Fitting a helical minibinder to the dehydratase domain of gsfA

A surface of strands and loops that mixes prolines and greasy side chains with charged ones poses a chemical problem: a binder must cover the nonpolar parts without depriving the polar groups of water or a partner. The site studied here was such a surface, on the PKS/mFAS dehydratase (DH) domain of the non-reducing polyketide synthase gsfA from Penicillium aethiopicum. All structures and effects described were computed, and none was confirmed by experiment.

The target sequence was: HRLYSENYDSSTAHLLGECNMTDLSLKGVIEGHAMNGYGVASSFLHAEMAFTLARRIQEKASLSTFTGMGINVTNFEYHDPVVKDASSLDPYPIVVDAEANLEMGEVQIKWFNPAIEKWYCHAIAYYEDPSTWLSNWSRTTRLVTSRIDALVAMSNKGMANKLTTSLAYTLFGKLVDYSSMYHTMQWVILNEDEAVAEVVFPADTQGDWAVPPHFIDGVVSLSGFILNGGTHFDNVNNFFITPSWKSMRFAKPLAPGGRYLTYVRMIPEGVDDKGRLGSYVGDVYILQDGEIVGVVEAILFRQWPRIMLN

The starting minibinder, of 72 residues, was: SKKLTEDEAVAKFKRKHNALFDDFDDKFFEIVLTSDDPGELVKRYKKILADYREKADKLLKELDRDMEEARQ

Backbone model:
């Protein structure tokens, strides 16, 4: 939220700043993403910070080669969740460090939490041509829409459940108690490890966001919903958190009032030494008007025994 | 002098707490800019946080007294 220093030269940029998790501008976003009664600064809030910092460098460095470029947030890892006790008035500052190699169009971003004395989150942002993303994704569109059509057909035949907004967020509430600002999935069709949802964003949204974090959550959280809200995976004894991803790309803005379809299948990545599953991965496709306009590649959740929630 | 209503007591607390929070934020800003490494930053952060907590506790106790008086 607050930049302390910005240093630009011909080949590098360095931004050093702070995001205070007690700040009123973040209150709704954090408290509206509650786990076990505590607000959590989500992975998607950190993704938004990465988009904001990378966009600021893009604009301030006056680089004509990056004008109109999209931002790909890659190699995102969030190791130690930032948990806010709503009863505490304590300031909770997080230090954000962004270092750019302007020749490569690369921004290294890391977050330091003084309260736990750790660099707990990091990502690499790249400036890329979004028309290249759209072109590449156009070759996959029919495969994705064929799966969406299959899910819809199964739902119409009563072979898959179509969940209302209220039911979907009630089921998700076993892990995340979302406030109404996050309730953007209009319906969900869920069949085992595969799902599609329609997402509609409110026409008005507050905050000066590069990409609103609750909009990112709205189009991406179906991946977590398959794991934590459905019946195919054991979410009675387990929960699945702390998504990481290889790539997060939006070729077009996630706009207020916008309508999207989101599709994902979640599959196991590995098993422990007793044959139990340890992590799950999928690719999230975001469609607008029949075209893929965003992809979150290799979003991964780790499995934890539910007793760890206490 | 006139004792505060409950609403006035809450408003007084909010004003003083906002000032205390802003003071913490300004101090942390200086700490980030002038600390040589994360270890120094953390030591200085803990010090200003302890000071904040002490002052915030005094404000909460003041609020409790003002609220009790307003109810009488």
């Amino acid at each position: 939220h607050r930049l302390y220093s910005e240093n630009y030269d011909s080949s590098t940029a360095h931004l050093l700043g702070e995001c205070n998790m007690t700040d009123l501008s973040l209150k709704g976003v954090i408290e509206g993403h509650a786990m076990n009664g505590y607000g959590v600064a989500s992975s998607f809030l950190h993704a938004e910070m990465a988009f904001t910092l990378a966009r600021r460098i893009q604009e301030k460095a006056s680089l004509s080669t990056f004008t109109g470029m999209g931002i790909n947030v890659t190699n995102f890892e969030y190791h130690d969740p930032v948990v806010k006790d709503a009863s505490s008035l304590d300031p909770y500052p997080i230090v954000v460090d962004a270092e750019a190699n302007l020749e490569m169009g690369e921004v290294q971003i890391k977050w330091f939490n003084p309260a736990i004395e750790k660099w707990y989150c990091h990502a690499i942002a790249y400036y890329e041509d979004p028309s290249t993303w759209l072109s590449n994704w156009s070759r996959t569109t029919r495969l994705v829409t064929s799966r969406i059509d299959a899910l819809v057909a199964m739902s119409n035949k009563g072979m898959a459940n179509k969940l209302t907004t209220s039911l979907a967020y009630t089921l998700f509430g076993k892990l995340v108690d979302y406030s109404s600002m996050y309730h953007t999935m209009q319906w969900v069709i869920l069949n085992e490890d595969e799902a599609v949802a329609e997402v509609v964003f409110p026409a008005d949204t507050q905050g000066d966001w590069a990409v609103p974090p609750h909009f990112i959550d709205g189009v991406v959280s179906l991946s977590g919903f398959i794991l934590n809200g459905g019946t195919h995976f054991d979410n009675v004894n387990n929960f699945f958190i702390t998504p990481s991803w290889k790539s997060m790309r939006f070729a077009k803005p996630l706009a207020p009032g916008g309508r999207y379809l989101t599709y994902v299948r979640m599959i196991p990545e590995g098993v422990d030494d007793k044959g139990r599953l340890g992590s799950y991965v999928g690719d999230v496709y975001i469609l607008q008007d029949g075209e893929i306009v965003g992809v979150v590649e290799a979003i991964l959740f780790r499995q934890w025994p539910r007793i760890m929630l206490n | 002098s006139k004792k505060l209503t409950e609403d006035e007591a809450v408003a007084k607390f909010k004003r003083k707490h906002n000032a205390l929070f802003d003071d913490f934020d300004d101090k942390f800003f200086e700490i980030v800019l002038t600390s040589d490494d994360p270890g120094e930053l953390v030591k200085r952060y803990k010090k200003i946080l302890a000071d904040y907590r002490e002052k915030a506790d005094k404000l909460l106790k003041e609020l409790d007294r003002d609220m009790e008086e307003a109810r009488q």

Two binder helices lay against the target. The first faced strand residues including R2, Y4, L16, E18 and V95, while the second ran from F112 and E117 toward the loop of L89, D90 and P91. Each variant was made from, and compared with, the best design at that point, called the parent.

The first swap, D25M in the first helix, left predicted binding about the same. The aspartate had formed a salt bridge with target R2 but also sat near the like charge of E18. Methionine gave up both and rested against E18 and N20, so the lost attraction and relieved repulsion may have cancelled.

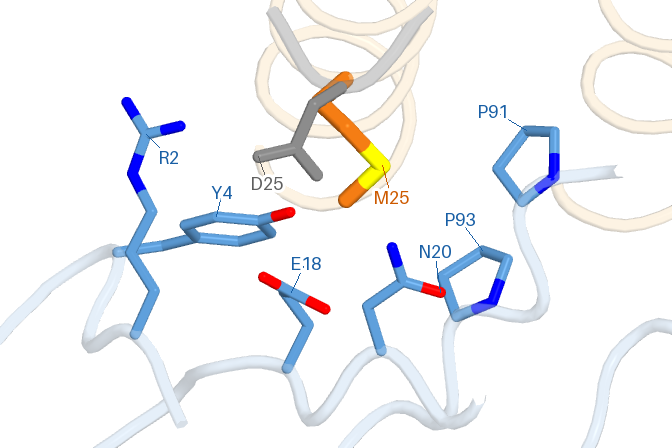
D25M near target R2, E18 and N20, with the old side chain in gray, the new one in orange and target residues in blue. Throughout, dashed lines are the polar contacts of just the one model drawn; the text follows the consensus of the predictions, so the two can differ.

Y52W, in the second helix, also made no clear difference to the prediction. The tyrosine had hydrogen-bonded to the backbone of target L89 and lain against D90 and P91. Tryptophan lost that bond but touched all three residues, apparently an even exchange.

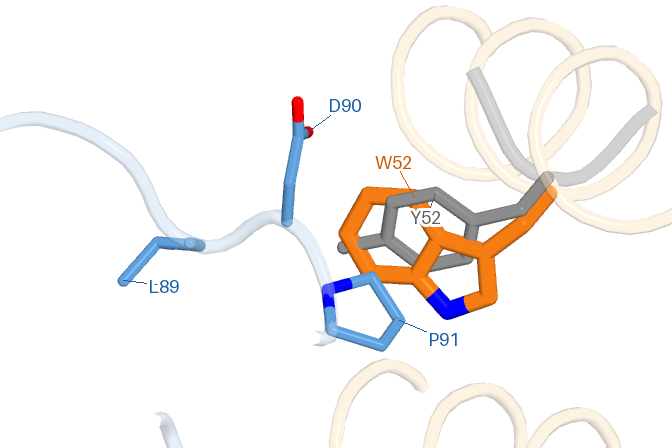
Y52W beside target L89, D90 and P91.

V32W was predicted to weaken binding severely. The binder's valine had nestled among target Y4, L16 and V95, and with tryptophan there the model could not place the binder reliably. The indole was probably too large for the space.

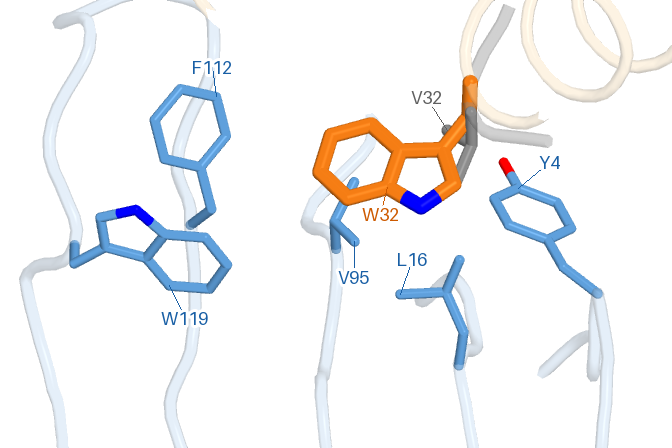
V32W among target Y4, L16, V95, F112 and W119.

F28E came out behind in the prediction. The phenylalanine had covered target P93, V95 and P114 and touched E18. The variant docked differently, with its glutamate paired to R265 and close to D193, which suggested that the original, largely nonpolar patch did not suit a charge.

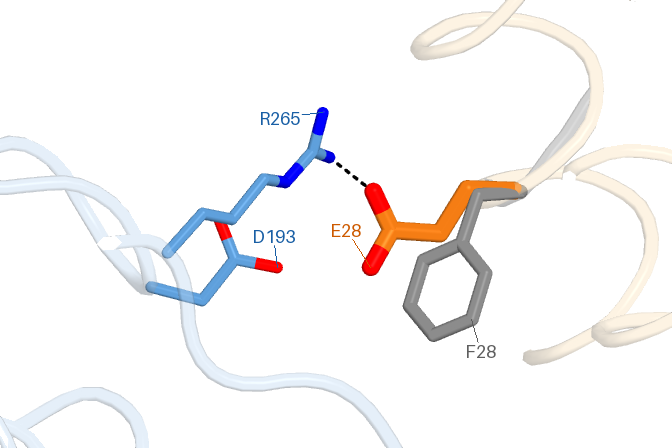
F28E near target D193 and R265, with the old binder laid onto the new pose.

F29K was predicted to strengthen binding, and this variant became the parent. The phenylalanine had leaned on target R2 and Y4. Lysine kept only the Y4 contact, while binder F28 now reached Y4 too. That adjustment may have helped, but the contacts did not fully explain the gain.

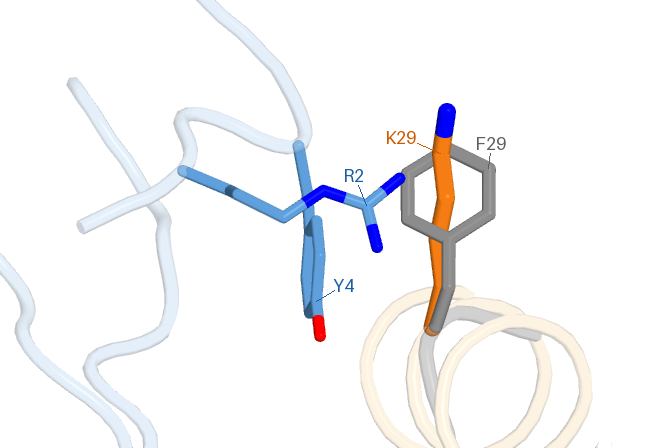
F29K beside target R2 and Y4.

Together, F13W and L49P were predicted to diminish binding greatly. Tryptophan still touched target L89, as F13 had, but proline lost the leucine's contact with D90, and binder H17 came away from L89. Proline lacks the backbone NH that a helix needs and may have distorted the second helix, although neither swap was tested alone.

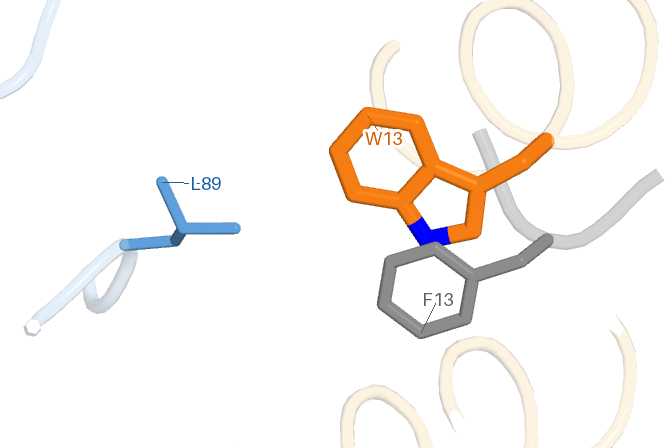
F13W beside target L89.

With V32F, the design was predicted to bind far worse. The ring met the same target residues as valine, Y4, L16 and V95, and binder L60 gained a contact with L89. However, binder F28, L33 and P38 lost their respective contacts with E18, Y4 and F112. As with tryptophan, bulk was the likely trouble, here seemingly lifting neighbouring residues off the surface.

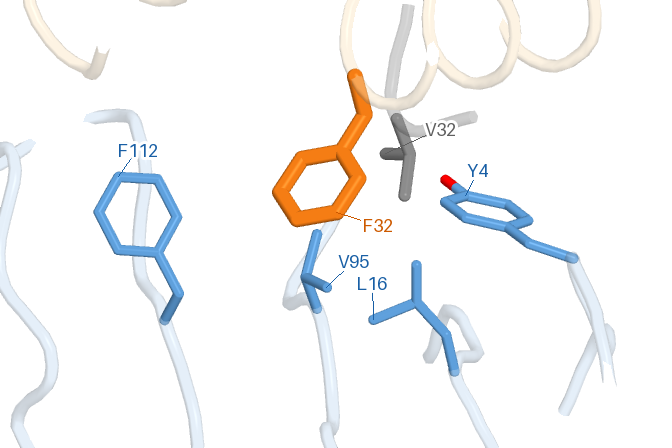
V32F among target Y4, L16, V95 and F112.

The pair P38Q and K47E came out level with the parent in the prediction. Glutamine retained the proline's contact with target F112 and added hydrogen bonds to W119 and the backbone of E117, while neither residue at binder position 47 engaged the target consistently. The new bonds may only have replaced bonds to water.

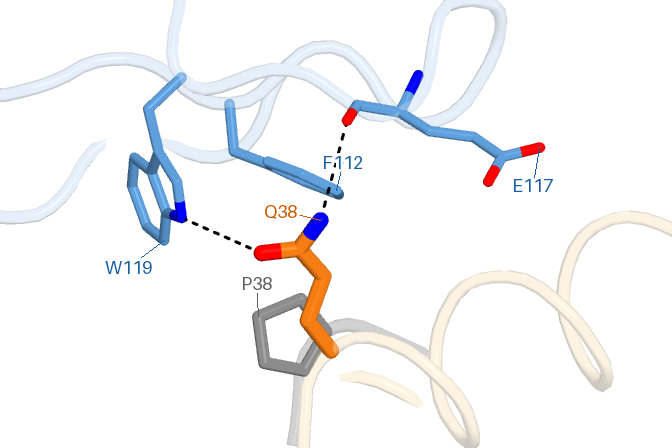
P38Q near target F112, E117 and W119.

D25Y had no appreciable effect on predicted binding. In this parent the aspartate's only notable interaction was its proximity to the like charge of target E18. Tyrosine spread over E18, N20, P91 and P93 and hydrogen-bonded to N20 and the backbone of Y92. Meanwhile, binder F21 left N20 and T22, and H17 left L89, which may have offset the gains.

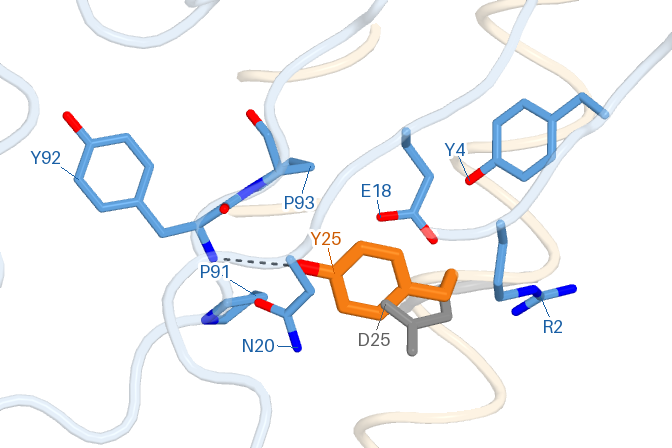
D25Y near target E18, N20, P91, Y92 and P93.

Combining F28I with Y45W put the variant far behind in the prediction. Both original binder rings had lain on target P93 and P114, with F28 also reaching Y4, E18 and V95, and the variant had no dependable docked arrangement. Reshaping both sides of this cluster probably spoiled its fit, but the blame could not be divided.

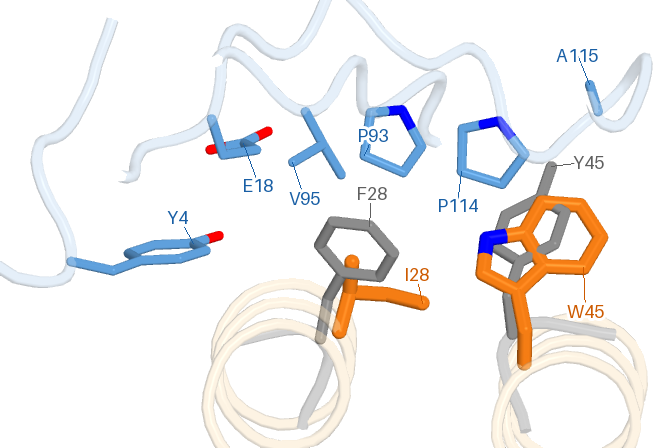
F28I and Y45W near target P93, V95 and P114, with the variant laid onto the earlier design's pose.

F24L with Y52F was likewise predicted to weaken binding sharply. Binder F24 had covered target P91 and P93, and Y52 had held the L89 to P91 loop by packing and a backbone hydrogen bond. No trustworthy pose remained. Aromatic faces stack well on proline, so losing the F24 ring was a plausible cause, though this pair could not establish it.

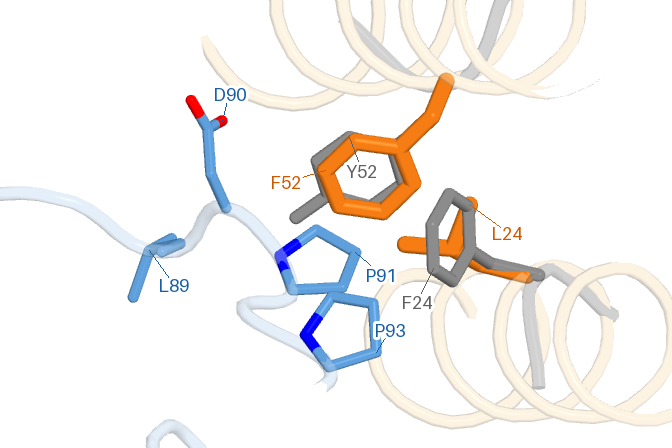
Y52F and F24L near target L89, D90, P91 and P93, with the variant laid onto the earlier design's pose.

Predicted binding was essentially unchanged by F21Q with L33I. Glutamine abandoned the phenylalanine's contacts with target N20, T22 and P91, whereas isoleucine stayed on Y4 as leucine had. Binder L49 and L60 picked up contacts with P91 and L89, although F28 left E18 and Y52 left D90. The ring at position 21 thus appeared dispensable in this setting.

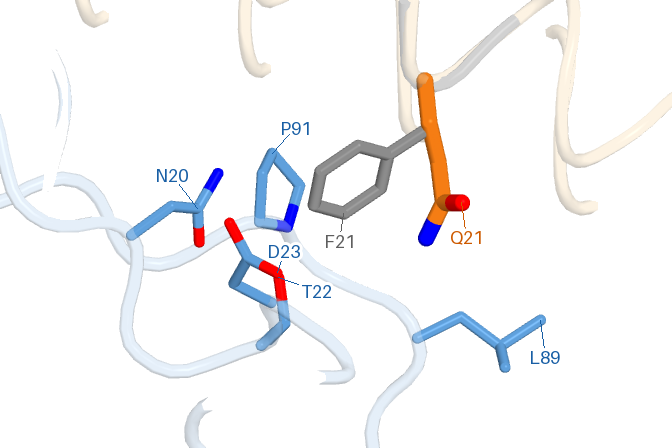
F21Q near target N20, T22, L89 and P91.

Y52L was predicted to bind about as well as the parent. Leucine touched only target P91, giving up the tyrosine's backbone hydrogen bond and its packing on L89 and D90. Nearby, binder F21 moved from N20 and T22 to L89, H17 left L89, and L49 reached P91. This loop seemed able to accept several arrangements of side chains.

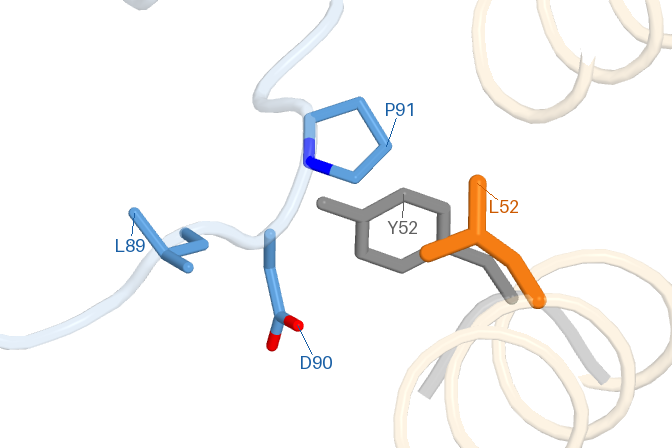
Y52L beside target L89, D90 and P91.

F21Y with F28N was predicted to diminish binding heavily. Both phenylalanines had sat on the original site, but the binder now docked another way. Tyrosine lay against target R147, E194 and R265, hydrogen-bonding to the last two, while asparagine only grazed R265. The shift echoed F28E and pointed toward a polar residue at position 28, without excluding a role for F21Y.

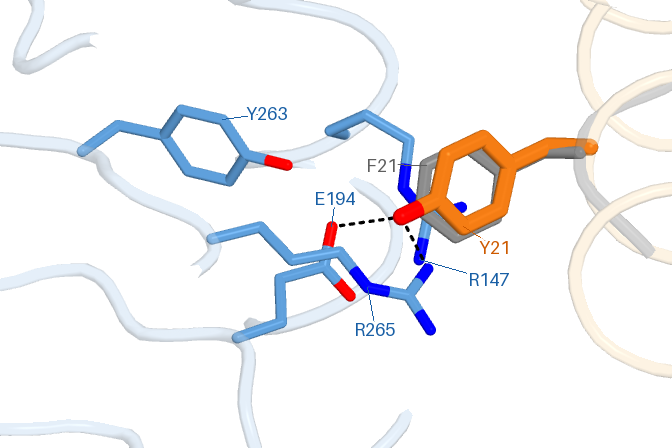
F21Y near target R147, E194, Y263 and R265, with the old binder laid onto the new pose.

F21H with L41W came out ahead in the prediction, and both swaps were carried into a new parent. Histidine kept the phenylalanine's contact with target P91 and exchanged N20 and T22 for a hydrogen bond to the L89 backbone. In the second helix, L41 had touched F112 and P114, whereas tryptophan spanned V95, F112 and W119. Binder P38, V42 and L49 also gained contacts, while F28 lost E18. Fuller nonpolar coverage and the new hydrogen bond could each have contributed.

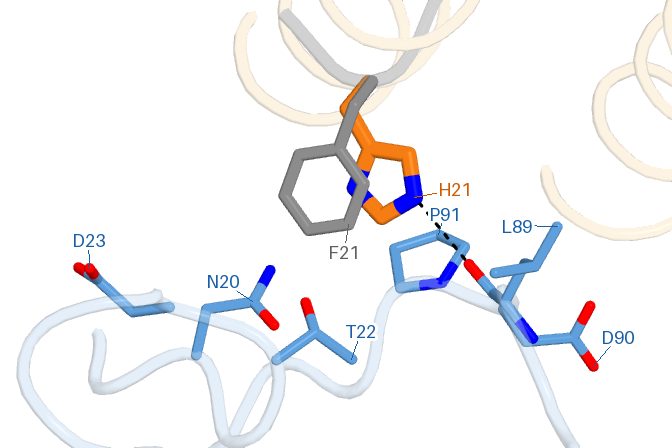
F21H near target N20, T22, L89, D90 and P91.

Y52F with D66N neither boosted nor diminished predicted binding noticeably, and was not kept. Phenylalanine lost the hydrogen bond to target L89 and the packing on L89 and D90, retaining only P91. Binder position 66 made no lasting contact before or after. This tolerance cast further suspicion on F24L in the earlier pair, although the parents differed.

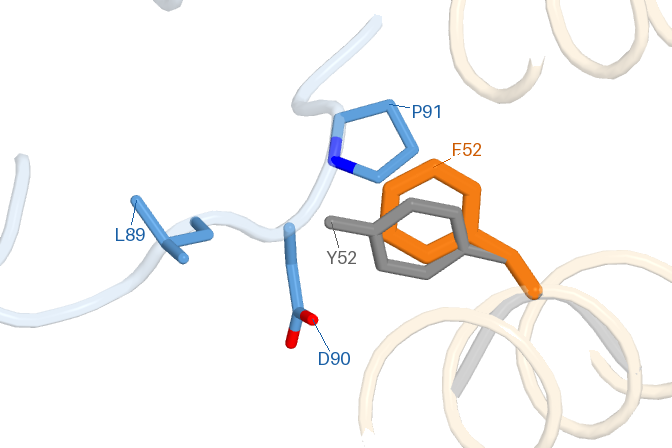
Y52F beside target L89, D90 and P91.

The best design overall carried F21H, F29K and L41W. It was predicted to bind far better than the starting design, with a confidently modelled interface.

Its sequence was: SKKLTEDEAVAKFKRKHNALHDDFDDKFKEIVLTSDDPGEWVKRYKKILADYREKADKLLKELDRDMEEARQ

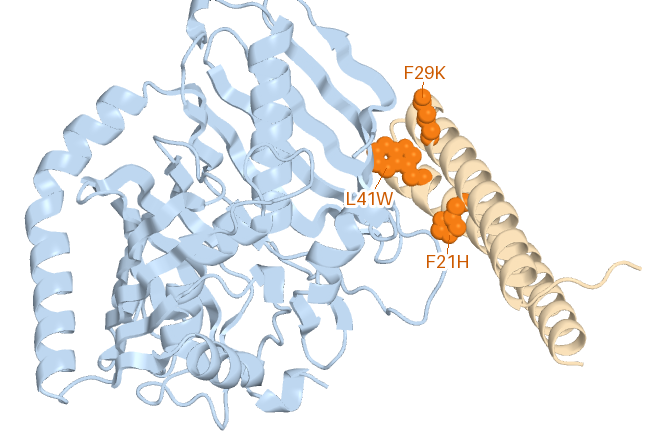
The final complex, with the target in pale blue, the binder in pale orange and the side chains that differ from the start as orange spheres.

Overall, the predictions favored a closely fitted nonpolar core. Binder F28 covered target P93, V95 and P114, flanked by the rings of F24 and Y45, which appeared worth keeping although each was changed only in a pair. Position 32 needed a compact side chain such as valine against Y4, L16 and V95. Around this core, the predictions preferred lysine to phenylalanine at 29, despite the nearby charge of target R2, and favored tryptophan at 41 over F112 and W119 together with histidine at 21 by the L89 backbone.

Binder positions 25 and 52 accepted varied side chains, and extra hydrogen bonds at 25 or 38 brought no predicted gain. The salt bridges from binder K46 to target E117 and from R53 to D90 were present in the final model but untested. The predictions argued against aromatic bulk at 32, a charged or polar residue at 28 and, more tentatively, proline at 49 within the second helix.